# Reshaping a minibinder against VacJ

A phenylalanine in a loop of VacJ, from *Phaeodactylibacter*, lay at the heart of this site, with side chains from three helices of a 75-residue minibinder gathered around it. No measurements lie behind what follows: every structure and outcome was computed.

Target sequence, possibly a single domain of the protein: MAKRKTLNRALLIVTPKQPFYDWVDEVFAGREVDVMDECWTGLIDQDWEIKEVERFLKANYAMIFEDLLEGMCSFPEFWPEHRSWILFNQWFDWHYSSMVWDFLPDKRIRREAY

Starting binder: MFLFFLLFLKMDRKEKIRALFLFAEQLHKDGAHLKDIKRVVNQFLFLLDPDGGENHERFIKSFIRYLERRDRRNQ

Backbone model:
């Protein structure tokens, strides 16, 4: 009897690069704070290939950038001012996985308001 | 403390947050518990950004863990 199931989604993962960590150092004025190596993650269409994922990112990178910045510092005065697609790719890597396993298939997944 | 308060009011928000780091570090050096420092820092951040609500938790957590590690290194 299977104790896990797949979802009809893929997982998009956005991972910070050195410029993001350099920015954290600037925010904390050189203090060696712990930066949790947390990624931005999002459920996307299971059938998307690289072109669809890039299109999605080009349409949504500004929101994703802000999510990552806010995760470390919720004061926009510290954020980079010109958050372009080019800057996004300098600060972050991204990849996706077409297989997402649900190990609690009998427990309802709820969508919570943000 | 009165003079610090007057200077603090004249700072922009970025400067106030950096002054808060120094204040929290001094409280820690003076023996305040990290839980109490966390509470005070959270209250200050709420005063600086009432609309931010609970969005400061990760920011505060990162700074408090820094204080904990700094204390261990200095011993």
């Amino acid at each position: 009897m299977a104790k896990r199931k797949t979802l009809n989604r893929a997982l998009l993962i956005v991972t910070p690069k050195q410029p993001f960590y350099d920015w954290v150092d600037e925010v904390f004025a050189g203090r060696e704070v712990d930066v949790m190596d947390e990624c931005w993650t999002g459920l996307i269409d299971q059938d998307w290939e690289i072109k669809e994922v890039e299109r999605f990112l080009k349409a949504n990178y500004a929101m994703i950038f802000e999510d990552l910045l806010e995760g470390m510092c919720s004061f926009p005065e510290f954020w980079p001012e010109h958050r372009s697609w080019i800057l996004f790719n300098q600060w972050f890597d991204w990849h996706y996985s077409s297989m997402v396993w649900d190990f609690l298939p009998d427990k309802r997944i709820r969508r919570e308001a943000y | 403390m009165f003079l610090f308060f007057l200077l603090f009011l004249k700072m922009d928000r970025k400067e106030k947050i950096r002054a808060l780091f120094l204040f929290a570090e001094q409280l820690h050096k003076d023996g305040a518990h990290l839980k109490d420092i966390k509470r005070v820092v959270n209250q200050f951040l709420f005063l600086l950004d009432p609309d931010g609500g609970e969005n400061h938790e990760r920011f505060i957590k990162s700074f408090i863990r820094y204080l904990e590690r700094r204390d261990r290194r200095n011993q």

That residue was the target's Phe75. Nearby lay its Phe28 and Phe78, and charged residues including Arg31, Asp34 and Glu70. Each step swapped binder residues in the running best and was compared with it.

## Step 1: p.Ile17Val + p.Asn55Arg + p.Phe59Met

In helix 2, Ile17 rested against the target's Phe75 and Phe78. In helix 4, Asn55 hydrogen-bonded to target Glu70, and Phe59 lay against target Phe28 and Cys73. Predicted affinity was far higher with these swaps, and the variant became the running best.

Val17 kept both aromatic partners, Arg55 formed a salt bridge with Glu70, and Met59 met Met72, Cys73 and Phe75. Charge pairing and a more pliable hydrophobic side chain may both have helped, but their shares could not be separated.

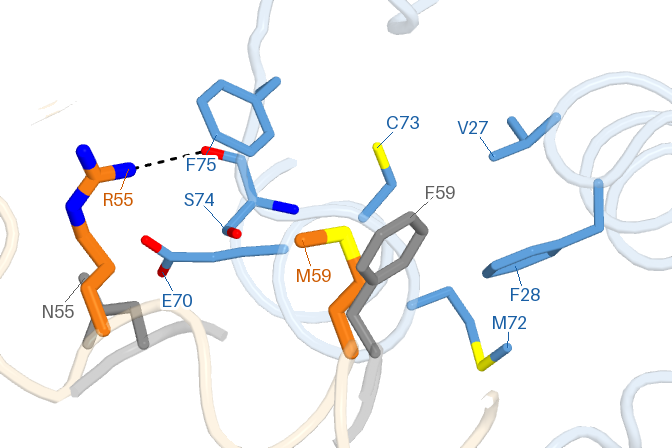
Close-up of p.Phe59Met + p.Asn55Arg near target Phe28, Glu70, Cys73 and Phe75, with old side chains gray, new ones orange and target residues blue. Dashes in these pictures mark polar contacts in a single prediction; the text goes by what most predictions agree on, which may be fewer bonds.

## Step 2: p.Arg55Ser + p.Ser62Phe + p.Arg69Met

Along helix 4, Arg55 paired with target Glu70, Ser62 grazed target Val33, Asp34, Met36 and Met72, and Arg69 bound target Asp34 and the Glu32 backbone. The calculation strongly disfavored the combination, which was dropped.

No reliable binding arrangement emerged, so new contacts could not be read. Removing both salt-bridging arginines, or crowding position 62 with a ring, could have been responsible.

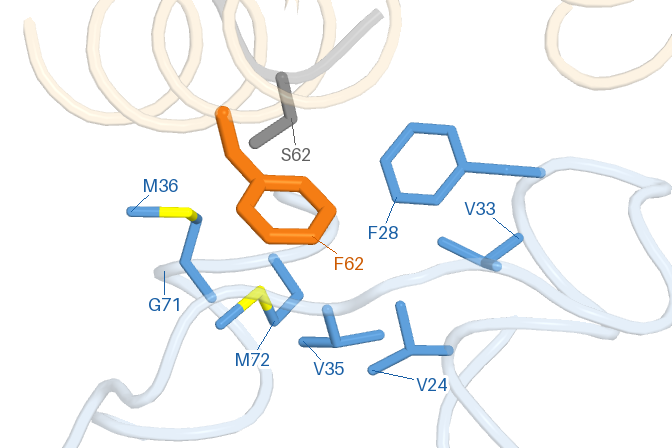
Position 62 in p.Ser62Phe, among target Phe28, Val33, Met36 and Met72.

## Step 3: p.Glu25Asp + p.Asp49Glu + p.Met59Gly

Glu25 in helix 2 paired with target Arg31, the loop residue Asp49 touched target Phe75, and Met59 sat against target Met72, Cys73 and Phe75. The predicted effect was severely negative, and the running best stood.

The binder's placement was again uncertain. Glycine was the natural suspect, since it removes a hydrophobic side chain and tends to loosen helices, but it was not tested alone.

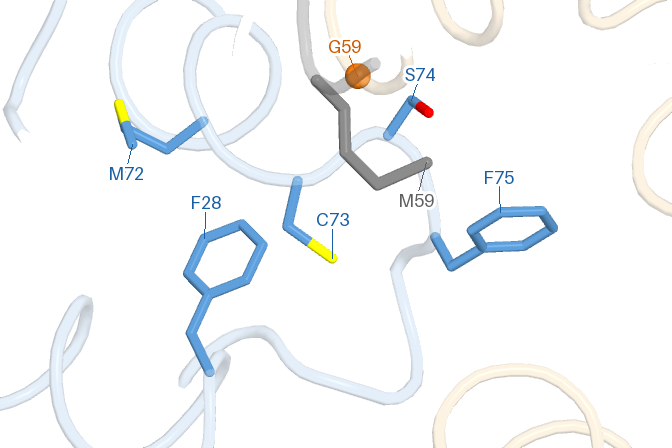
The p.Met59Gly variant laid onto the earlier design's pose, near target Phe28, Met72, Cys73 and Phe75.

## Step 4: p.Ser62Ile

Ser62 in helix 4 only skimmed the target's Val33, Asp34, Met36 and Met72. Isoleucine was predicted to stabilize the complex and was carried forward.

Ile62 nestled against Phe28, Val33 and Met72, probably filling a greasy hollow that serine was too small and polar to use. Nearby, binder Arg58 traded target Asp37 for Glu38, and binder Arg65 regained a salt bridge to Asp34.

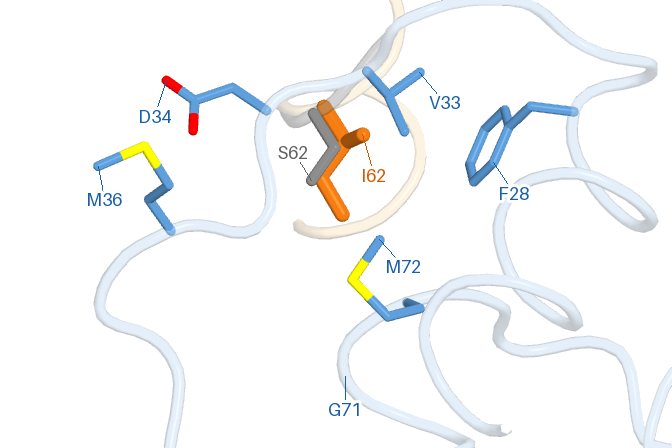
The p.Ser62Ile swap beside target Phe28, Val33 and Met72.

## Step 5: p.Glu25Arg

Glu25 in helix 2 lay against the target's Arg31 and formed a salt bridge with it. Reversing the charge was expected to reduce affinity, so glutamate stayed.

Arg25 hydrogen-bonded instead to the backbone of target Phe28, Ala29 and Gly30, while binder Ile62 lost touch with Phe28. The new bonds apparently could not make up for placing a positive charge near Arg31.

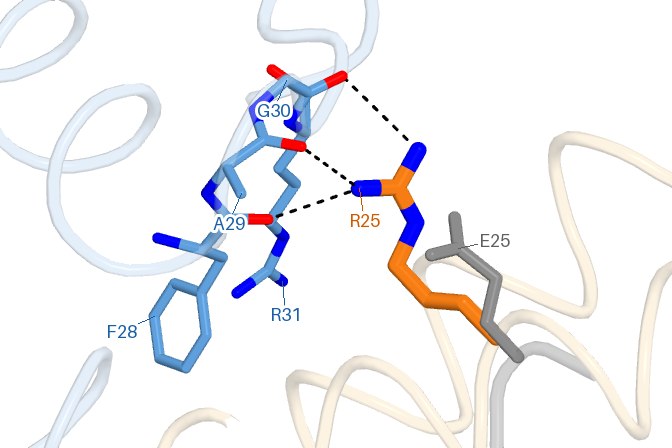
The p.Glu25Arg swap by target Phe28, Ala29, Gly30 and Arg31, with the old binder laid onto the new pose.

## Step 6: p.Leu45Phe

Leu45 in helix 3 leaned on the target's Phe75. The calculation favored phenylalanine, and this variant took over as the running best.

Phe45 kept the same partner, and binder Met59 now reached target Phe28, although the Arg58 bridge to Glu38 lapsed. A broad aromatic face likely covered Phe75 better than leucine had.

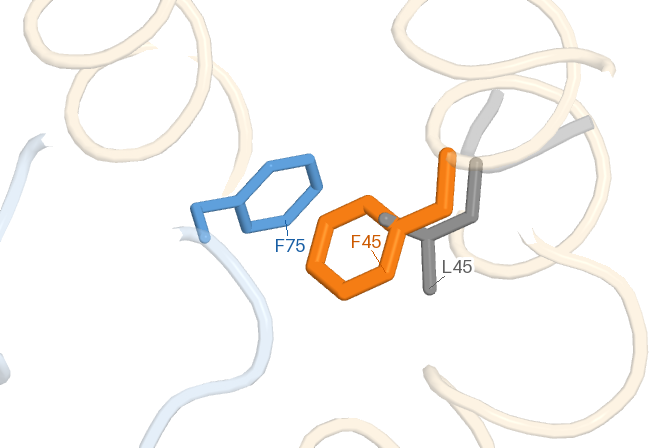
The p.Leu45Phe swap next to target Phe75.

## Step 7: p.Leu22Ala + p.Lys29Asp + p.Arg69Lys

In helix 2, Leu22 brushed target Arg31 and Lys29 had no lasting partner; in helix 4, Arg69 paired with target Asp34. Predicted affinity was essentially unchanged, and the swaps were not kept.

Ala22 and Asp29 stayed peripheral, and Lys69 preserved the charge pair. Binder Arg73 lost its salt bridge to target Glu32 at no evident cost.

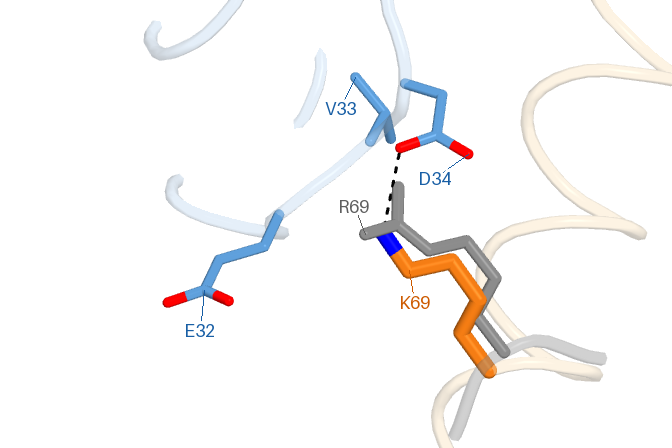
The p.Arg69Lys swap alongside target Glu32, Val33 and Asp34.

## Step 8: p.Arg69Lys

Arg69, which rested on the target's Asp34 and paired with its charge, was now swapped alone. The predicted effect was neutral, leaving arginine in place.

Lys69 made less close contact but retained the salt bridge, suggesting that either basic side chain could serve.

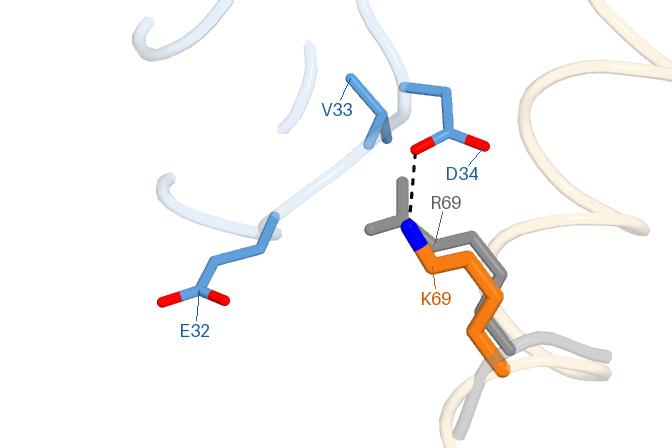
Position 69 in p.Arg69Lys, with target Glu32, Val33 and Asp34.

## Step 9: p.Leu22Ala + p.Glu54Lys + p.Lys61Glu

Leu22 made glancing contact with target Arg31. In helix 4, Glu54 had no regular partner and Lys61 just reached target Met36. The calculation neither favored nor disfavored the variant, and it was set aside.

Ala22 still grazed Arg31, while neither Lys54 nor Glu61 engaged the target. The reversed charges were presumably too peripheral to matter.

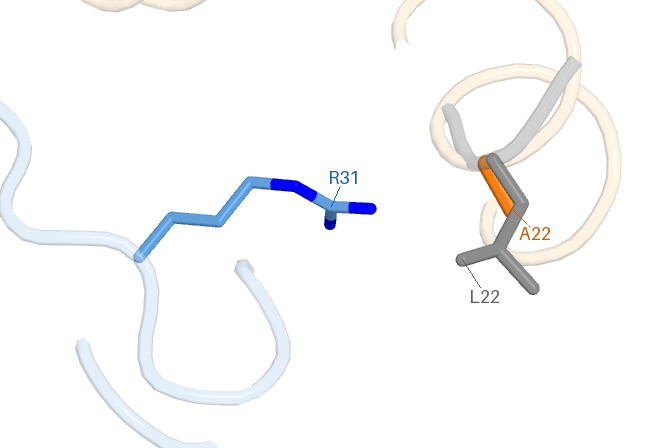
The p.Leu22Ala swap near target Arg31.

## Step 10: p.Phe46Glu

Phe46 in helix 3 made no sustained contact with the target. Glutamate was expected to leave affinity about where it was, and was not adopted.

Glu46 found no partner either. Although adjacent to binder Phe45, this position seemed to lie outside the interface.

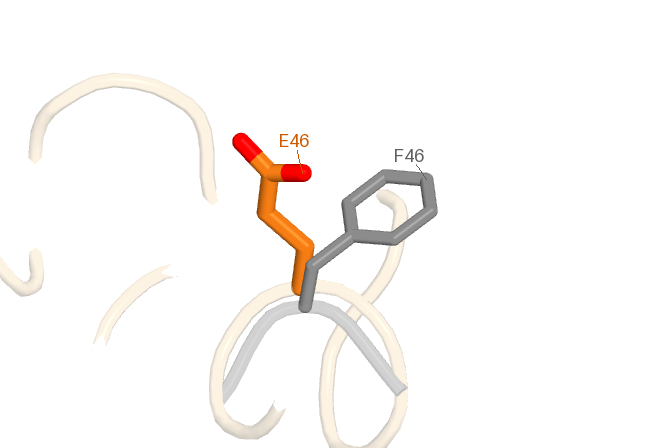
The p.Phe46Glu swap, with no target residue close enough to draw.

## Step 11: p.Glu25Asp

Glu25 both touched and charge-paired with the target's Arg31. Shortening it had no appreciable predicted effect, and the running best was retained.

Asp25 kept the salt bridge, and binder Phe63 picked up contact with Arg31. This tolerance pointed to the swaps at 49 or 59 as the likelier trouble in step 3.

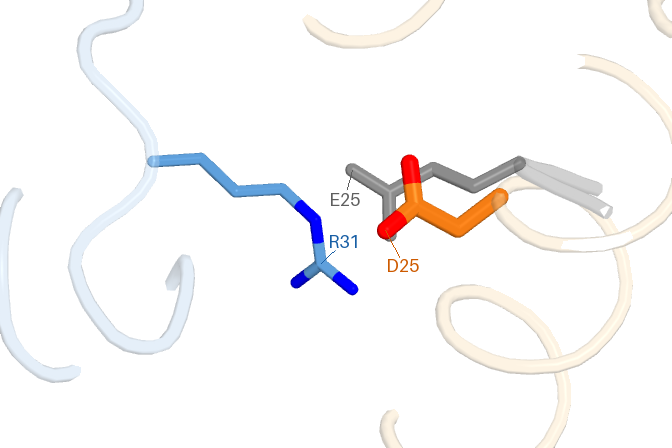
The p.Glu25Asp swap opposite target Arg31.

## Step 12: p.Glu25Asp + p.Asp30Glu + p.Arg69Lys

Glu25 and Arg69 paired with target Arg31 and Asp34 respectively, while Asp30 in helix 2 had no consistent partner. Predicted affinity held level, and none of the swaps was carried forward.

Lys69 bound Asp34 and the Glu32 backbone, and Glu30 remained unengaged. Asp25 now only brushed Arg31, so that salt bridge appeared dispensable. The penalty in step 5 probably owed more to introducing arginine than to losing the pair.

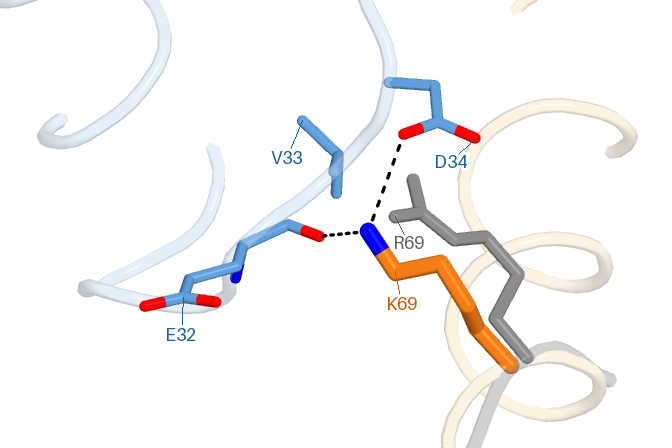
Target Glu32, Val33 and Asp34 around p.Arg69Lys.

## Step 13: p.Leu48Ile

Leu48 in helix 3 was another neighbor of the target's Phe75. Its isomer was predicted neither to stabilize nor to destabilize the complex, so leucine remained.

Ile48 touched the same ring, suggesting that a similarly sized hydrophobic side chain sufficed regardless of branching.

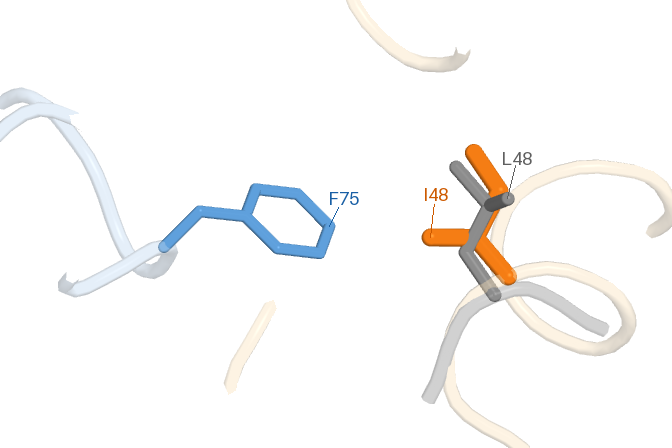
The p.Leu48Ile swap beside target Phe75.

## Step 14: p.Val17Phe

Val17 in helix 2 sat against the target's Phe75 and Phe78. Predicted affinity was far lower with phenylalanine, and the swap was discarded.

Phe17 touched the same rings, and binder Arg55 lost some contact with Glu70, which hardly explained so large a drop. Plausibly, a space that accepted valine or isoleucine was too tight for an aromatic ring.

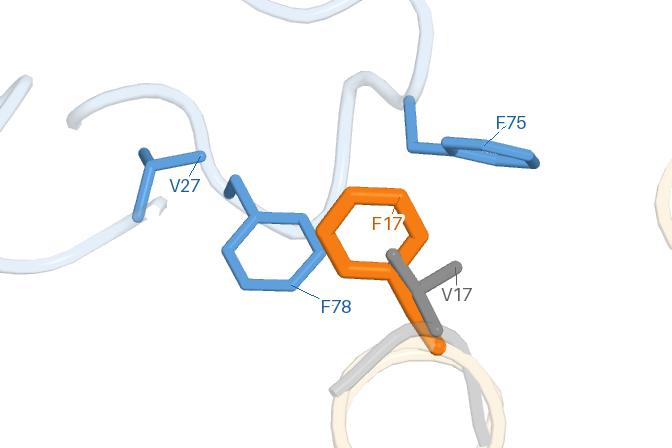
The p.Val17Phe swap among target Val27, Phe75 and Phe78.

## Step 15: p.Arg13Ile + p.Met59Gln + p.Arg69Lys

Arg13 in helix 2 lay along target Phe75 and Glu77, forming a salt bridge with the latter. Met59 contacted target Phe28, Cys73 and Phe75, and Arg69 paired with target Asp34. Together the swaps were predicted to destabilize the complex greatly, and they were not retained.

Ile13 kept both neighbors but lost the charge pair. Gln59 stayed against Phe28 and Cys73 and hydrogen-bonded to the Ser74 backbone, but left Phe75. Lys69 still bound Asp34 and had been neutral alone, so the likely cause was the lost Glu77 bridge, a polar amide in hydrophobic surroundings, or both.

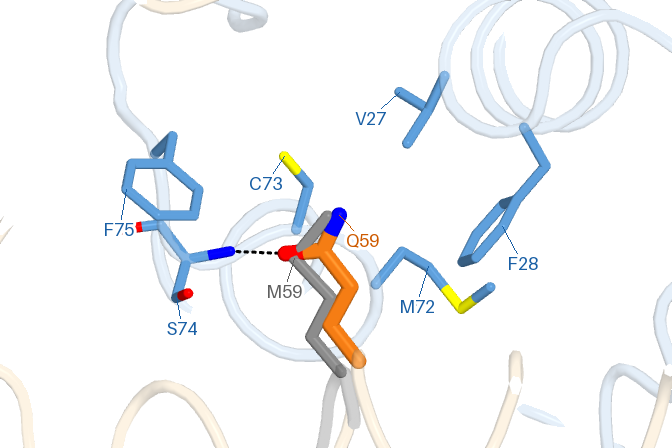
The p.Met59Gln swap near target Phe28, Cys73, Ser74 and Phe75.

## Step 16: p.Leu22Ala + p.Glu57Arg + p.Arg69Lys

Leu22 skirted target Arg31, Glu57 in helix 4 had no persistent contact, and Arg69 paired with target Asp34. The calculation showed no real preference, and the running best stayed.

Ala22 remained marginal, Arg57 found no partner, and Lys69 kept the salt bridge, which probably left the important contacts intact.

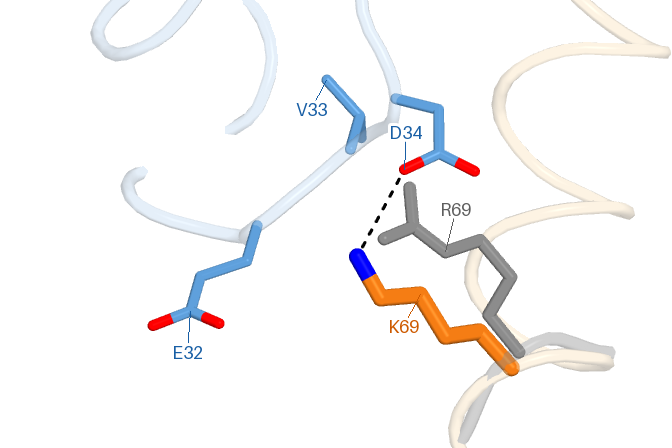
The p.Arg69Lys swap facing target Glu32, Val33 and Asp34.

## The resulting binder

The best design came from step 6 and carried p.Ile17Val + p.Leu45Phe + p.Asn55Arg + p.Phe59Met + p.Ser62Ile. Its predicted affinity was far higher than that of the starting binder, and its interface was modelled with confidence.

Final binder: MFLFFLLFLKMDRKEKVRALFLFAEQLHKDGAHLKDIKRVVNQFFFLLDPDGGERHERMIKIFIRYLERRDRRNQ

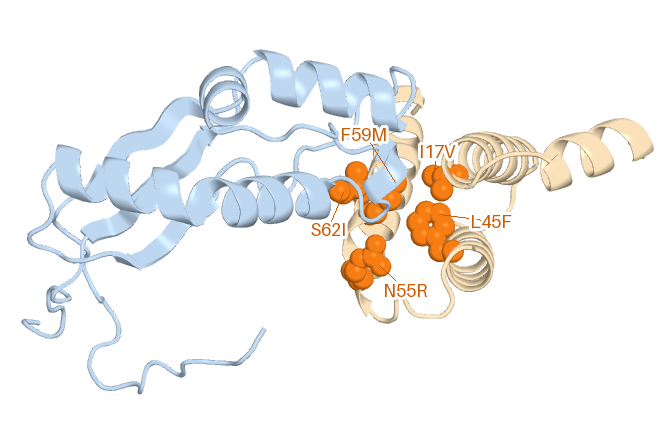
The whole final complex, with the target pale blue, the binder pale orange and side chains that differ from the start as orange spheres.

## What this target wants

The predictions favored a closely fitted hydrophobic core over the target's Phe75, Phe78 and Phe28. On the binder, that meant a compact branched side chain at 17, phenylalanine at 45, leucine or isoleucine at 48, and isoleucine at 62. Methionine at 59 belonged to the favored set, though it was never tested alone. The binder's Phe21, His56 and Tyr66 also lined the interface but were not varied.

Around that core, the favored designs had complementary charges: Arg13 facing target Glu77, Arg55 facing Glu70, arginine or lysine at 69 facing Asp34, and either acid at 25 near Arg31. The individual worth of the arginines at 13 and 55 remained unresolved. Binder positions 22, 29, 30, 46, 54, 57 and 61 tolerated the swaps tried.

The calculation argued directly against phenylalanine at 17 and arginine at 25. Glycine or glutamine at 59, phenylalanine at 62, glutamate at 49, and uncharged residues at 13, 55 or 69 appeared only in strongly disfavored combinations, so they warranted caution without being individually implicated.